The target is a bacterial PH domain-containing protein from Bacillota.

Target sequence: MRYYGILPKRKLWVKIAAIALGMLAAYDAYVNGNWFYVPFGLVLIVATFSSRTQVISESGVDIEYRLLGHCFHNNWSYDEILAVHKDSIKSAPNIEIHINKGAINRRFIFSPDDAENVLALIRKSKPGIVIKEVSHN

Starting binder: GLYPYVEAAAIVLGLEDDPDDMKKVKEIFEAVDLYNKGKKEEAIKKLEKIIKENEDNPLVKLLAIVTLIAVRAS

The predicted pose of the binder on its target:
Amino acid sequence: MRYYGILPKRKLWVKIAAIALGMLAAYDAYVNGNWFYVPFGLVLIVATFSSRTQVISESGVDIEYRLLGHCFHNNWSYDEILAVHKDSIKSAPNIEIHINKGAINRRFIFSPDDAENVLALIRKSKPGIVIKEVSHN
Amino acid sequence: GLYPYVEAAAIVLGLEDDPDDMKKVKEIFEAVDLYNKGKKEEAIKKLEKIIKENEDNPLVKLLAIVTLIAVRAS
């Protein structure tokens, strides 16, 4: 039982603009000697190939970052989770689930059906947790 | 200046998609603003703090690191 969060995909024009800006930074560095912009150019190009995956499962929360063929995981066990909030309005018709681990908060977006199943899974995995609706005023 | 590059990188990395990531991006912009005002050492200290505090967020960390490199090199 793995529930994948809904994430926006980068639009094509954003990718094209990022690559163009990256190439311009390299050109500017070569022509004008401003080499300190080259790391930004590299990040712009590399980032167009990056991805993020958000999963809530029986084992906890897993945020996976893929960059340059490497996977980086940020795992939260249910023992680490202090608060869960639900927002039914801000991303309607989809449901926002906000999971808090002290100073760190993460928002997840699910379809209404997936959100209901995710909340049931959280309650099962961390019994007694209070899930509150976010104030909309 | 650095501002357009930091802003473009934040957008491409998807950092605007999460309100908590945006808060960290705003802190990076504040450091760039310090740099633009000639307060280079304050900008460096702020970027180093952001990097230290965001070990569990590789995208925020990457943006802060590349910004720090550019500030130090300029």

Every structure and binding outcome here is an in silico prediction, not a measurement.

## Position 2

Carrying p.Leu2Ile, the binder is predicted to hold the target about as well as the starting design does. This residue in the binder's first helix trades contact with target Tyr37 for Phe40. One greasy contact apparently substitutes for another, and we keep leucine.

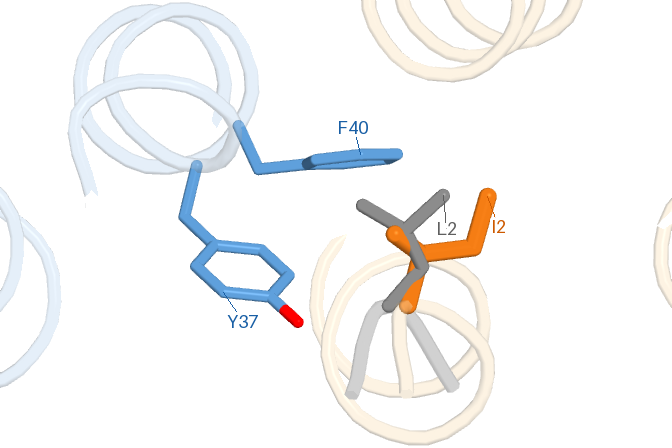
Here is p.Leu2Ile beside Tyr37 and Phe40, with the old side chain gray, the new one orange and target residues blue. In every panel, a dashed line is a polar contact in that particular model; a bond that most other predictions lack is treated as absent in the text.

## Position 56

For p.Asp56Leu, the predicted effect on binding is unfavorable. The loop aspartate makes a backbone hydrogen bond with target Asn74, while the leucine variant cannot be placed reliably. Leucine has a backbone too, so the cause may lie in loop shape or lost charge. Aspartate stays.

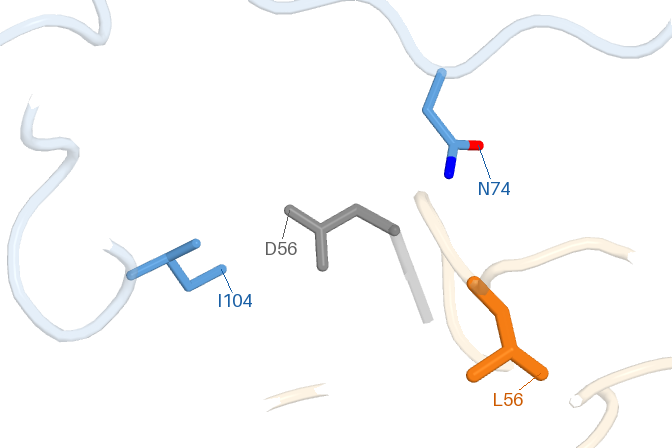
We see p.Asp56Leu with target Asn74 and Ile104.

## Positions 11 and 21

The variant with p.Ile11Val and p.Asp21Glu leaves predicted affinity roughly level. Neither residue at 11 touches the target consistently. In the second helix, Asp21 pairs with target Arg52 and Arg106, whereas glutamate retains only Arg52. Meanwhile, binder Asp56 replaces Asp18 as a partner for Arg106, so the acids seem able to share the work. Neither change is kept.

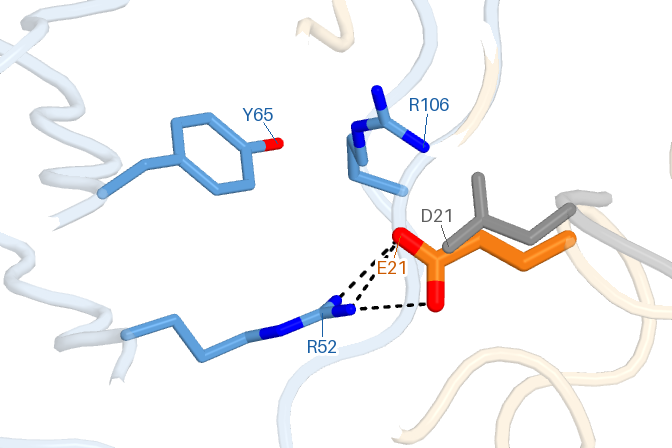
This is p.Asp21Glu with target Arg52, Tyr65 and Arg106.

## Position 18

With p.Asp18Leu, the modelled interaction is weaker than that of the best design so far. The loop aspartate forms a salt bridge with target Arg106, which leucine cannot do, and the variant's placement is uncertain. A greasy group probably suits this charged patch poorly, and we drop it.

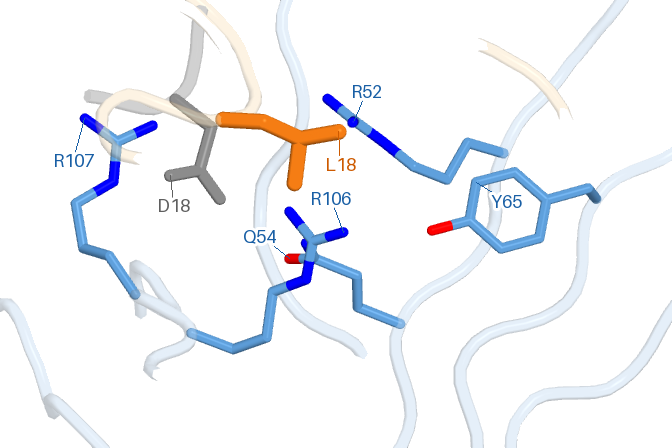
The p.Asp18Leu variant is laid onto the earlier design's pose, near target Arg52 and Arg106.

## Position 66

The change p.Val66Gly is favorable for predicted binding, and we carry it forward. In the fourth helix, valine rests against target Pro39, Phe40 and Val43, which glycine only grazes. Elsewhere, some contacts go, but binder Leu2 gains target Phe36, Pro58 gains Phe72, and Leu62 gains Val46. Removing bulk may let the helix settle better against the target.

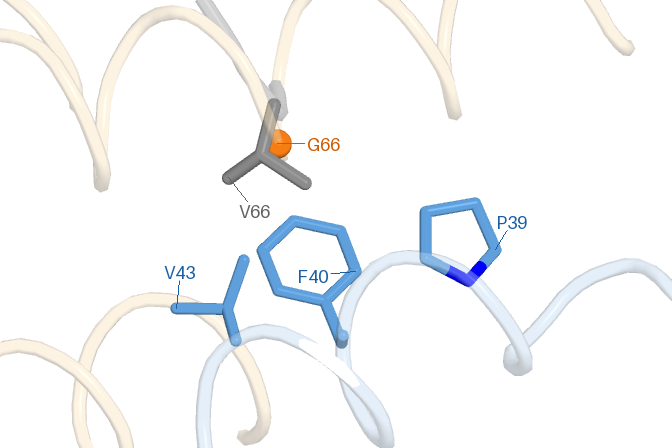
Here p.Val66Gly faces target Pro39, Phe40 and Val43.

## Positions 56 and 70

Together, p.Asp56Glu and p.Ala70Leu lower predicted affinity. Glutamate still hydrogen bonds with target Asn74 and also reaches Ile104, while residue 70, in the fourth helix, shifts from target Phe40 to Phe36. Binder Leu2 also loses Phe40, and Leu62 loses target Leu67. The larger residues may disturb the fit, though we cannot separate their effects. Both are discarded.

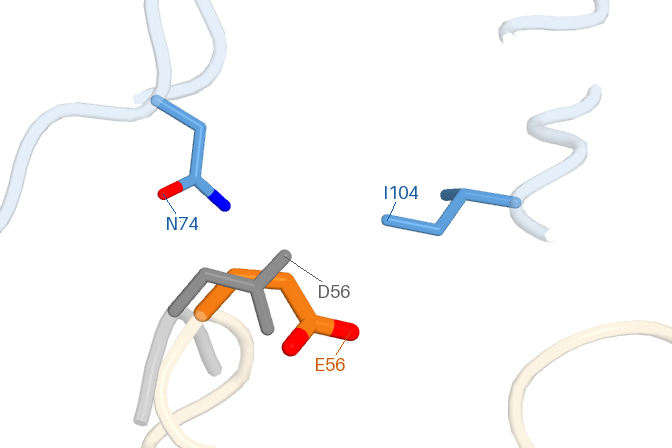
We see p.Asp56Glu beside target Asn74 and Ile104.

## Position 62

Carrying p.Leu62Lys, the binder is expected to bind far more weakly than the best design so far. Leucine in the fourth helix nestles among target Val43, Val46 and Leu67, and with lysine no dependable arrangement emerges. Burying a charge among those hydrocarbons is likely costly, so leucine stays.

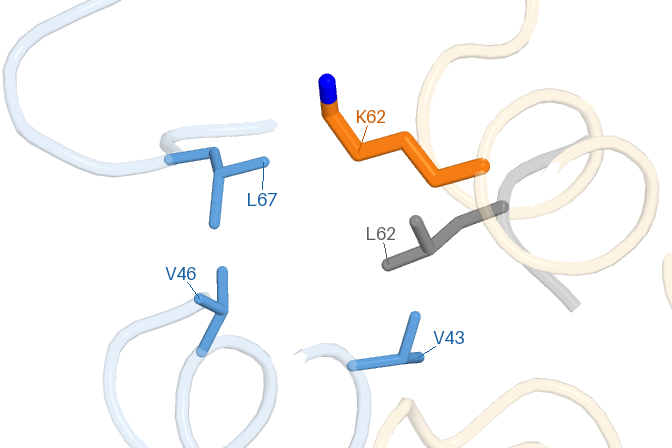
This is p.Leu62Lys with target Val43, Val46 and Leu67.

## Positions 19 and 20

For p.Pro19Ala with p.Asp20Asn, the computed effect is strongly unfavorable. Early in the second helix, proline leans on target Arg107, a contact alanine loses. Aspartate touches target Asn105 and hydrogen bonds to the backbone of Arg106 and Arg107, while asparagine bonds only to the backbone of Asn105. Lost rigidity, charge or hydrogen bonds could each matter. We keep neither change.

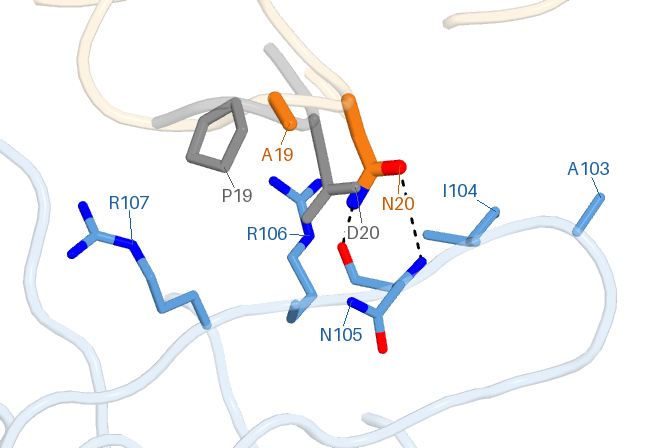
Here p.Pro19Ala and p.Asp20Asn appear beside target Ala103 through Arg107.

## Position 66

The p.Gly66Ser variant loses predicted affinity. Serine meets target Pro39 more fully than glycine does, and binder Leu13 gains target Val43, but Leu62 loses Val46. Since both valine and serine trail glycine, even a small side chain may act as a wedge here. Glycine remains.

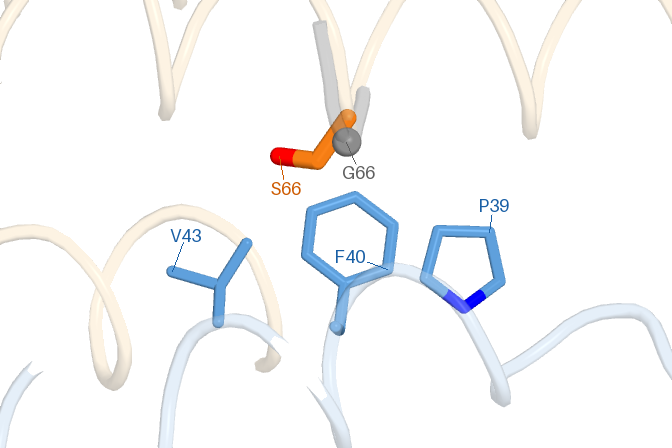
We see p.Gly66Ser opposite target Pro39, Phe40 and Val43.

## Positions 5 and 59

With p.Tyr5Trp and p.Leu59His, the predicted interaction is stronger than that of the best design so far. In the first helix, tryptophan keeps tyrosine's contacts with target Tyr37 and Phe40 and adds Ala25 and Leu44. In the fourth, histidine keeps target Tyr65 and adds Ser50 and Leu67. The broader indole ring plausibly covers more hydrophobic surface, but either change could be responsible. Both go forward.

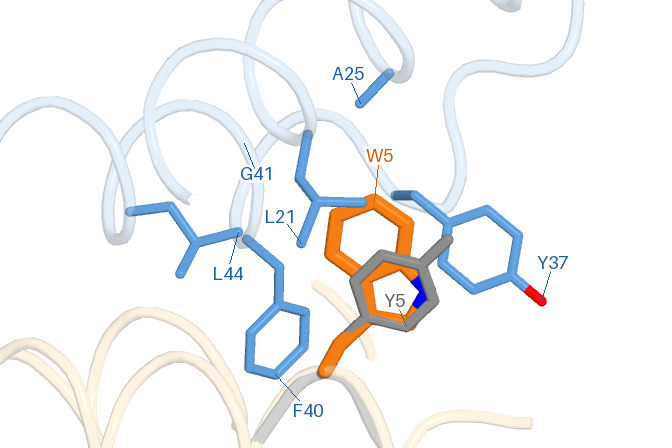
This is p.Tyr5Trp among target Leu21, Ala25, Tyr37, Phe40 and Leu44.

## Positions 59 and 67

The pairing of p.His59Glu and p.Thr67Leu is favorable for modelled binding. Glutamate gives up target Ser50 and Leu67, retains Tyr65 and forms a salt bridge with Arg52. Farther along the helix, the binder's new leucine meets target Phe40 as threonine did, but with a greasier surface. Charge pairing and hydrophobic packing may both contribute, and we adopt both changes.

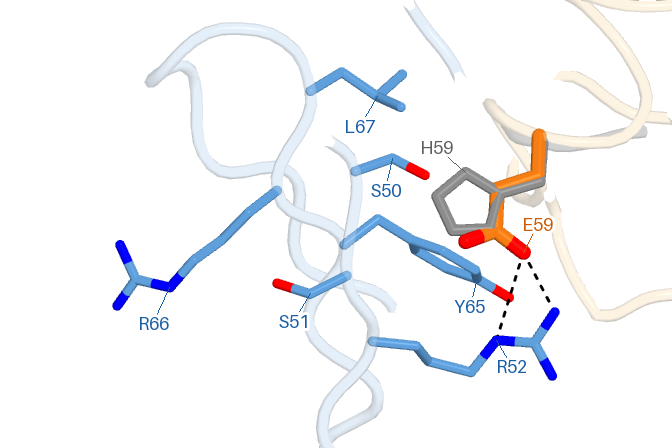
Here is p.His59Glu near target Ser50, Arg52, Tyr65 and Leu67.

## Positions 12 and 59

Combining p.Val12Gln and p.Glu59His brings a drop in predicted affinity. In the first helix, glutamine keeps valine's contacts with target Ala18 and Ala47, adding a hydrogen bond with Thr48 and a backbone one with Arg10. Histidine exchanges the salt bridge to target Arg52 for contact with target Leu67. The new bonds may not repay losing that bridge or placing an amide on a greasy surface. Neither change stays.

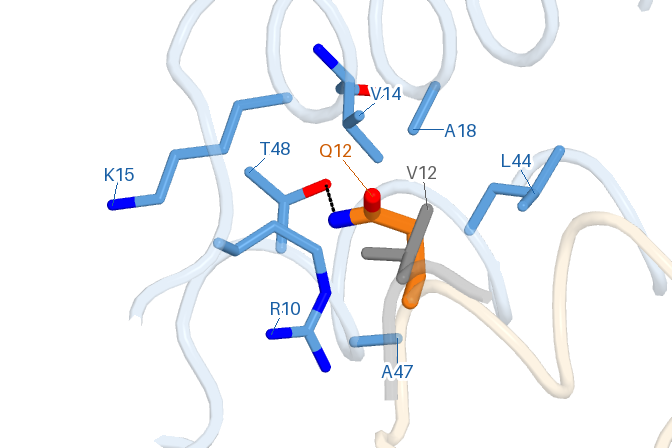
We see p.Val12Gln with target Arg10, Ala18, Ala47 and Thr48.

## Positions 17 and 35

Carrying p.Asp17Gly and p.Tyr35Glu, the binder is predicted to be much weaker than the best design so far. Glycine preserves the loop's backbone hydrogen bond with target Arg107 but loses Pro8. In the second helix, glutamate loses tyrosine's contact with target Phe36. A floppier loop, lost aromatic packing or both could explain it, and we discard the pair.

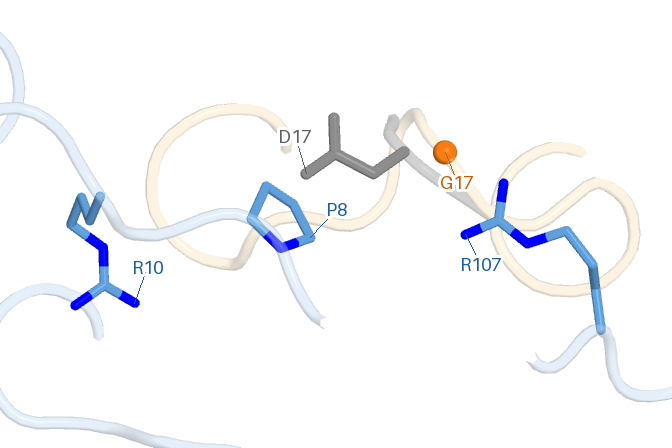
This is p.Asp17Gly near target Pro8, Arg10 and Arg107.

## Positions 12, 59 and 65

For p.Val12Gln, p.Glu59His and p.Ile65Thr together, the expected effect on binding is unfavorable. Glutamine again touches target Ala18 and Ala47 and makes the backbone bond with Arg10, while histidine again forfeits the Arg52 bridge. Binder residue 65, in the fourth helix, has no consistent target partner before or after. The result echoes the earlier pair without isolating a cause, and nothing is kept.

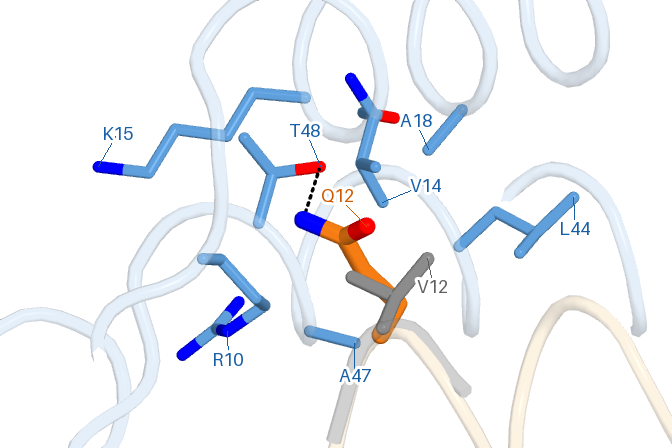
Here p.Val12Gln appears with target Arg10, Ala18, Leu44 and Ala47.

## Positions 20, 63 and 69

The variant with p.Asp20Glu, p.Leu63Glu and p.Ile69Glu suffers a large loss of predicted affinity. Beforehand, Asp20 touches target Asn105, Ile69 touches target Pro39, and Leu63 has no regular target partner. Afterward, the binder's placement is too uncertain to read contacts. Acids replacing hydrophobic residues in the fourth helix might upset the fold or the interface, and we drop all three changes.

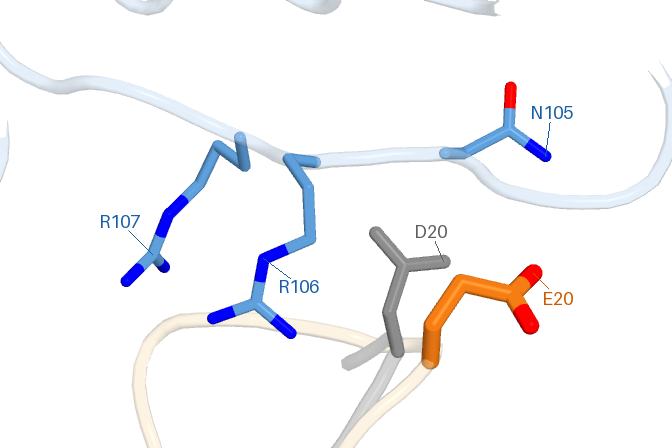
The variant with p.Asp20Glu is laid onto the earlier design's pose, beside target Asn105, Arg106 and Arg107.

## Position 18

With p.Asp18Ser, the computed interaction is far weaker than that of the best design so far. Serine loses the salt bridge to target Arg106 and finds no lasting replacement. Leucine also fares poorly here, which suggests that the negative charge matters and polarity alone is insufficient. Aspartate stays.

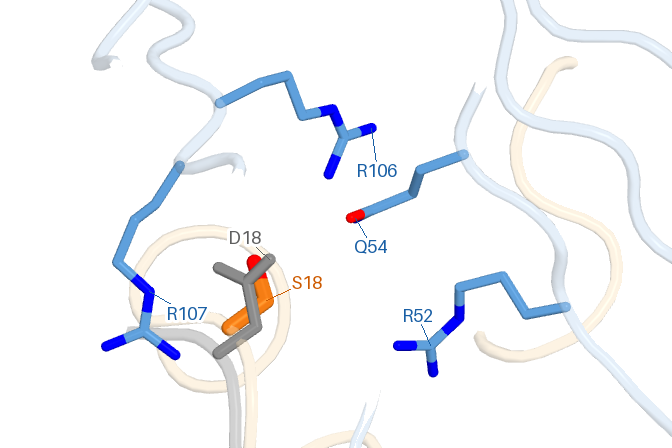
We see p.Asp18Ser near target Arg52, Gln54, Arg106 and Arg107.

## Positions 2, 57 and 59

The combination of p.Leu2Ala, p.Asn57Tyr and p.Glu59His is favorable for predicted binding, and we keep it. Alanine retains target Phe36 and Phe40, and neighboring Gly1 gains a backbone hydrogen bond with target Tyr37. Loop Asn57 only brushes target Tyr65 and Arg106, whereas tyrosine lies against Arg106, perhaps through a cation–π interaction. Histidine keeps Tyr65 but loses the Arg52 bridge.

No single change can take the credit. Still, histidine appears in this gain, which casts some suspicion on Gln12 in the earlier losses.

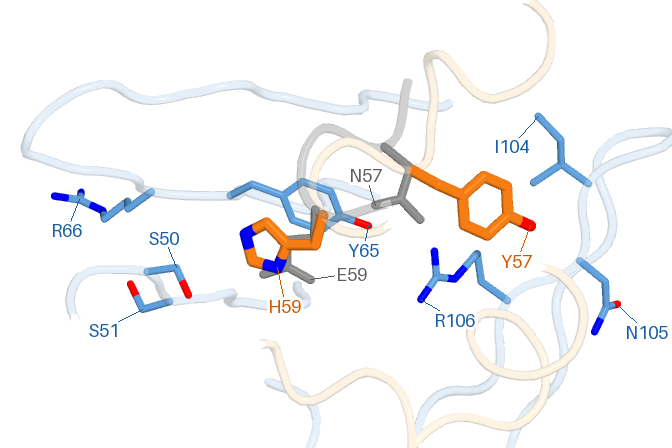
Here are p.Glu59His and p.Asn57Tyr with target Ser50, Tyr65 and Arg106.

## The resulting design

This last variant is the best overall, with far better predicted binding than the start. It carries p.Leu2Ala, p.Tyr5Trp, p.Asn57Tyr, p.Leu59His, p.Val66Gly and p.Thr67Leu.

Final binder: GAYPWVEAAAIVLGLEDDPDDMKKVKEIFEAVDLYNKGKKEEAIKKLEKIIKENEDYPHVKLLAIGLLIAVRAS

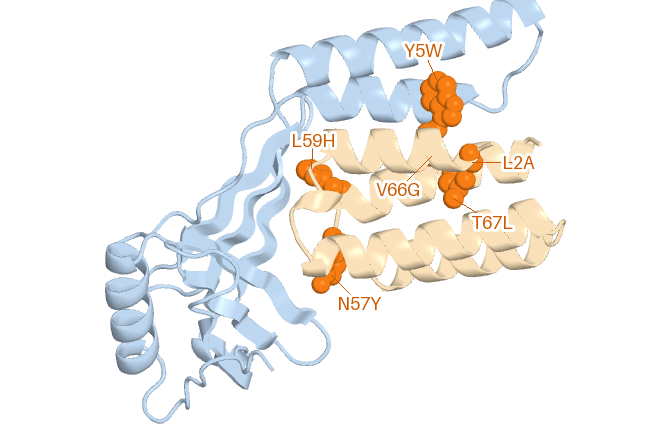
The whole final complex shows the target in pale blue, the binder in pale orange and side chains that differ from the start as orange spheres.

## What this target wants

Against the target's hydrophobic helices, the predictions favor a close, greasy fit. Binder Leu62 meets target Val43, and Gly66 leaves room beside it. With less certainty, because they were changed alongside other residues, the predictions favor a broad aromatic at binder position 5, small or hydrophobic residues at 2, 12, 67, 69 and 70, and Tyr35 against target Phe36.

Around target Arg52, Arg106 and Arg107, they favor acids on the binder. Asp18 has the clearest support, alongside Asp20 and an acid at 21, with Asp17 and Pro19 worth preserving. Nearby, Asp56 and Tyr57 belong to the preferred arrangement, while position 59 accommodates histidine or glutamate.

They argue against neutralizing binder position 18, putting leucine at 56, burying a charge at 62 or adding a side chain at 66.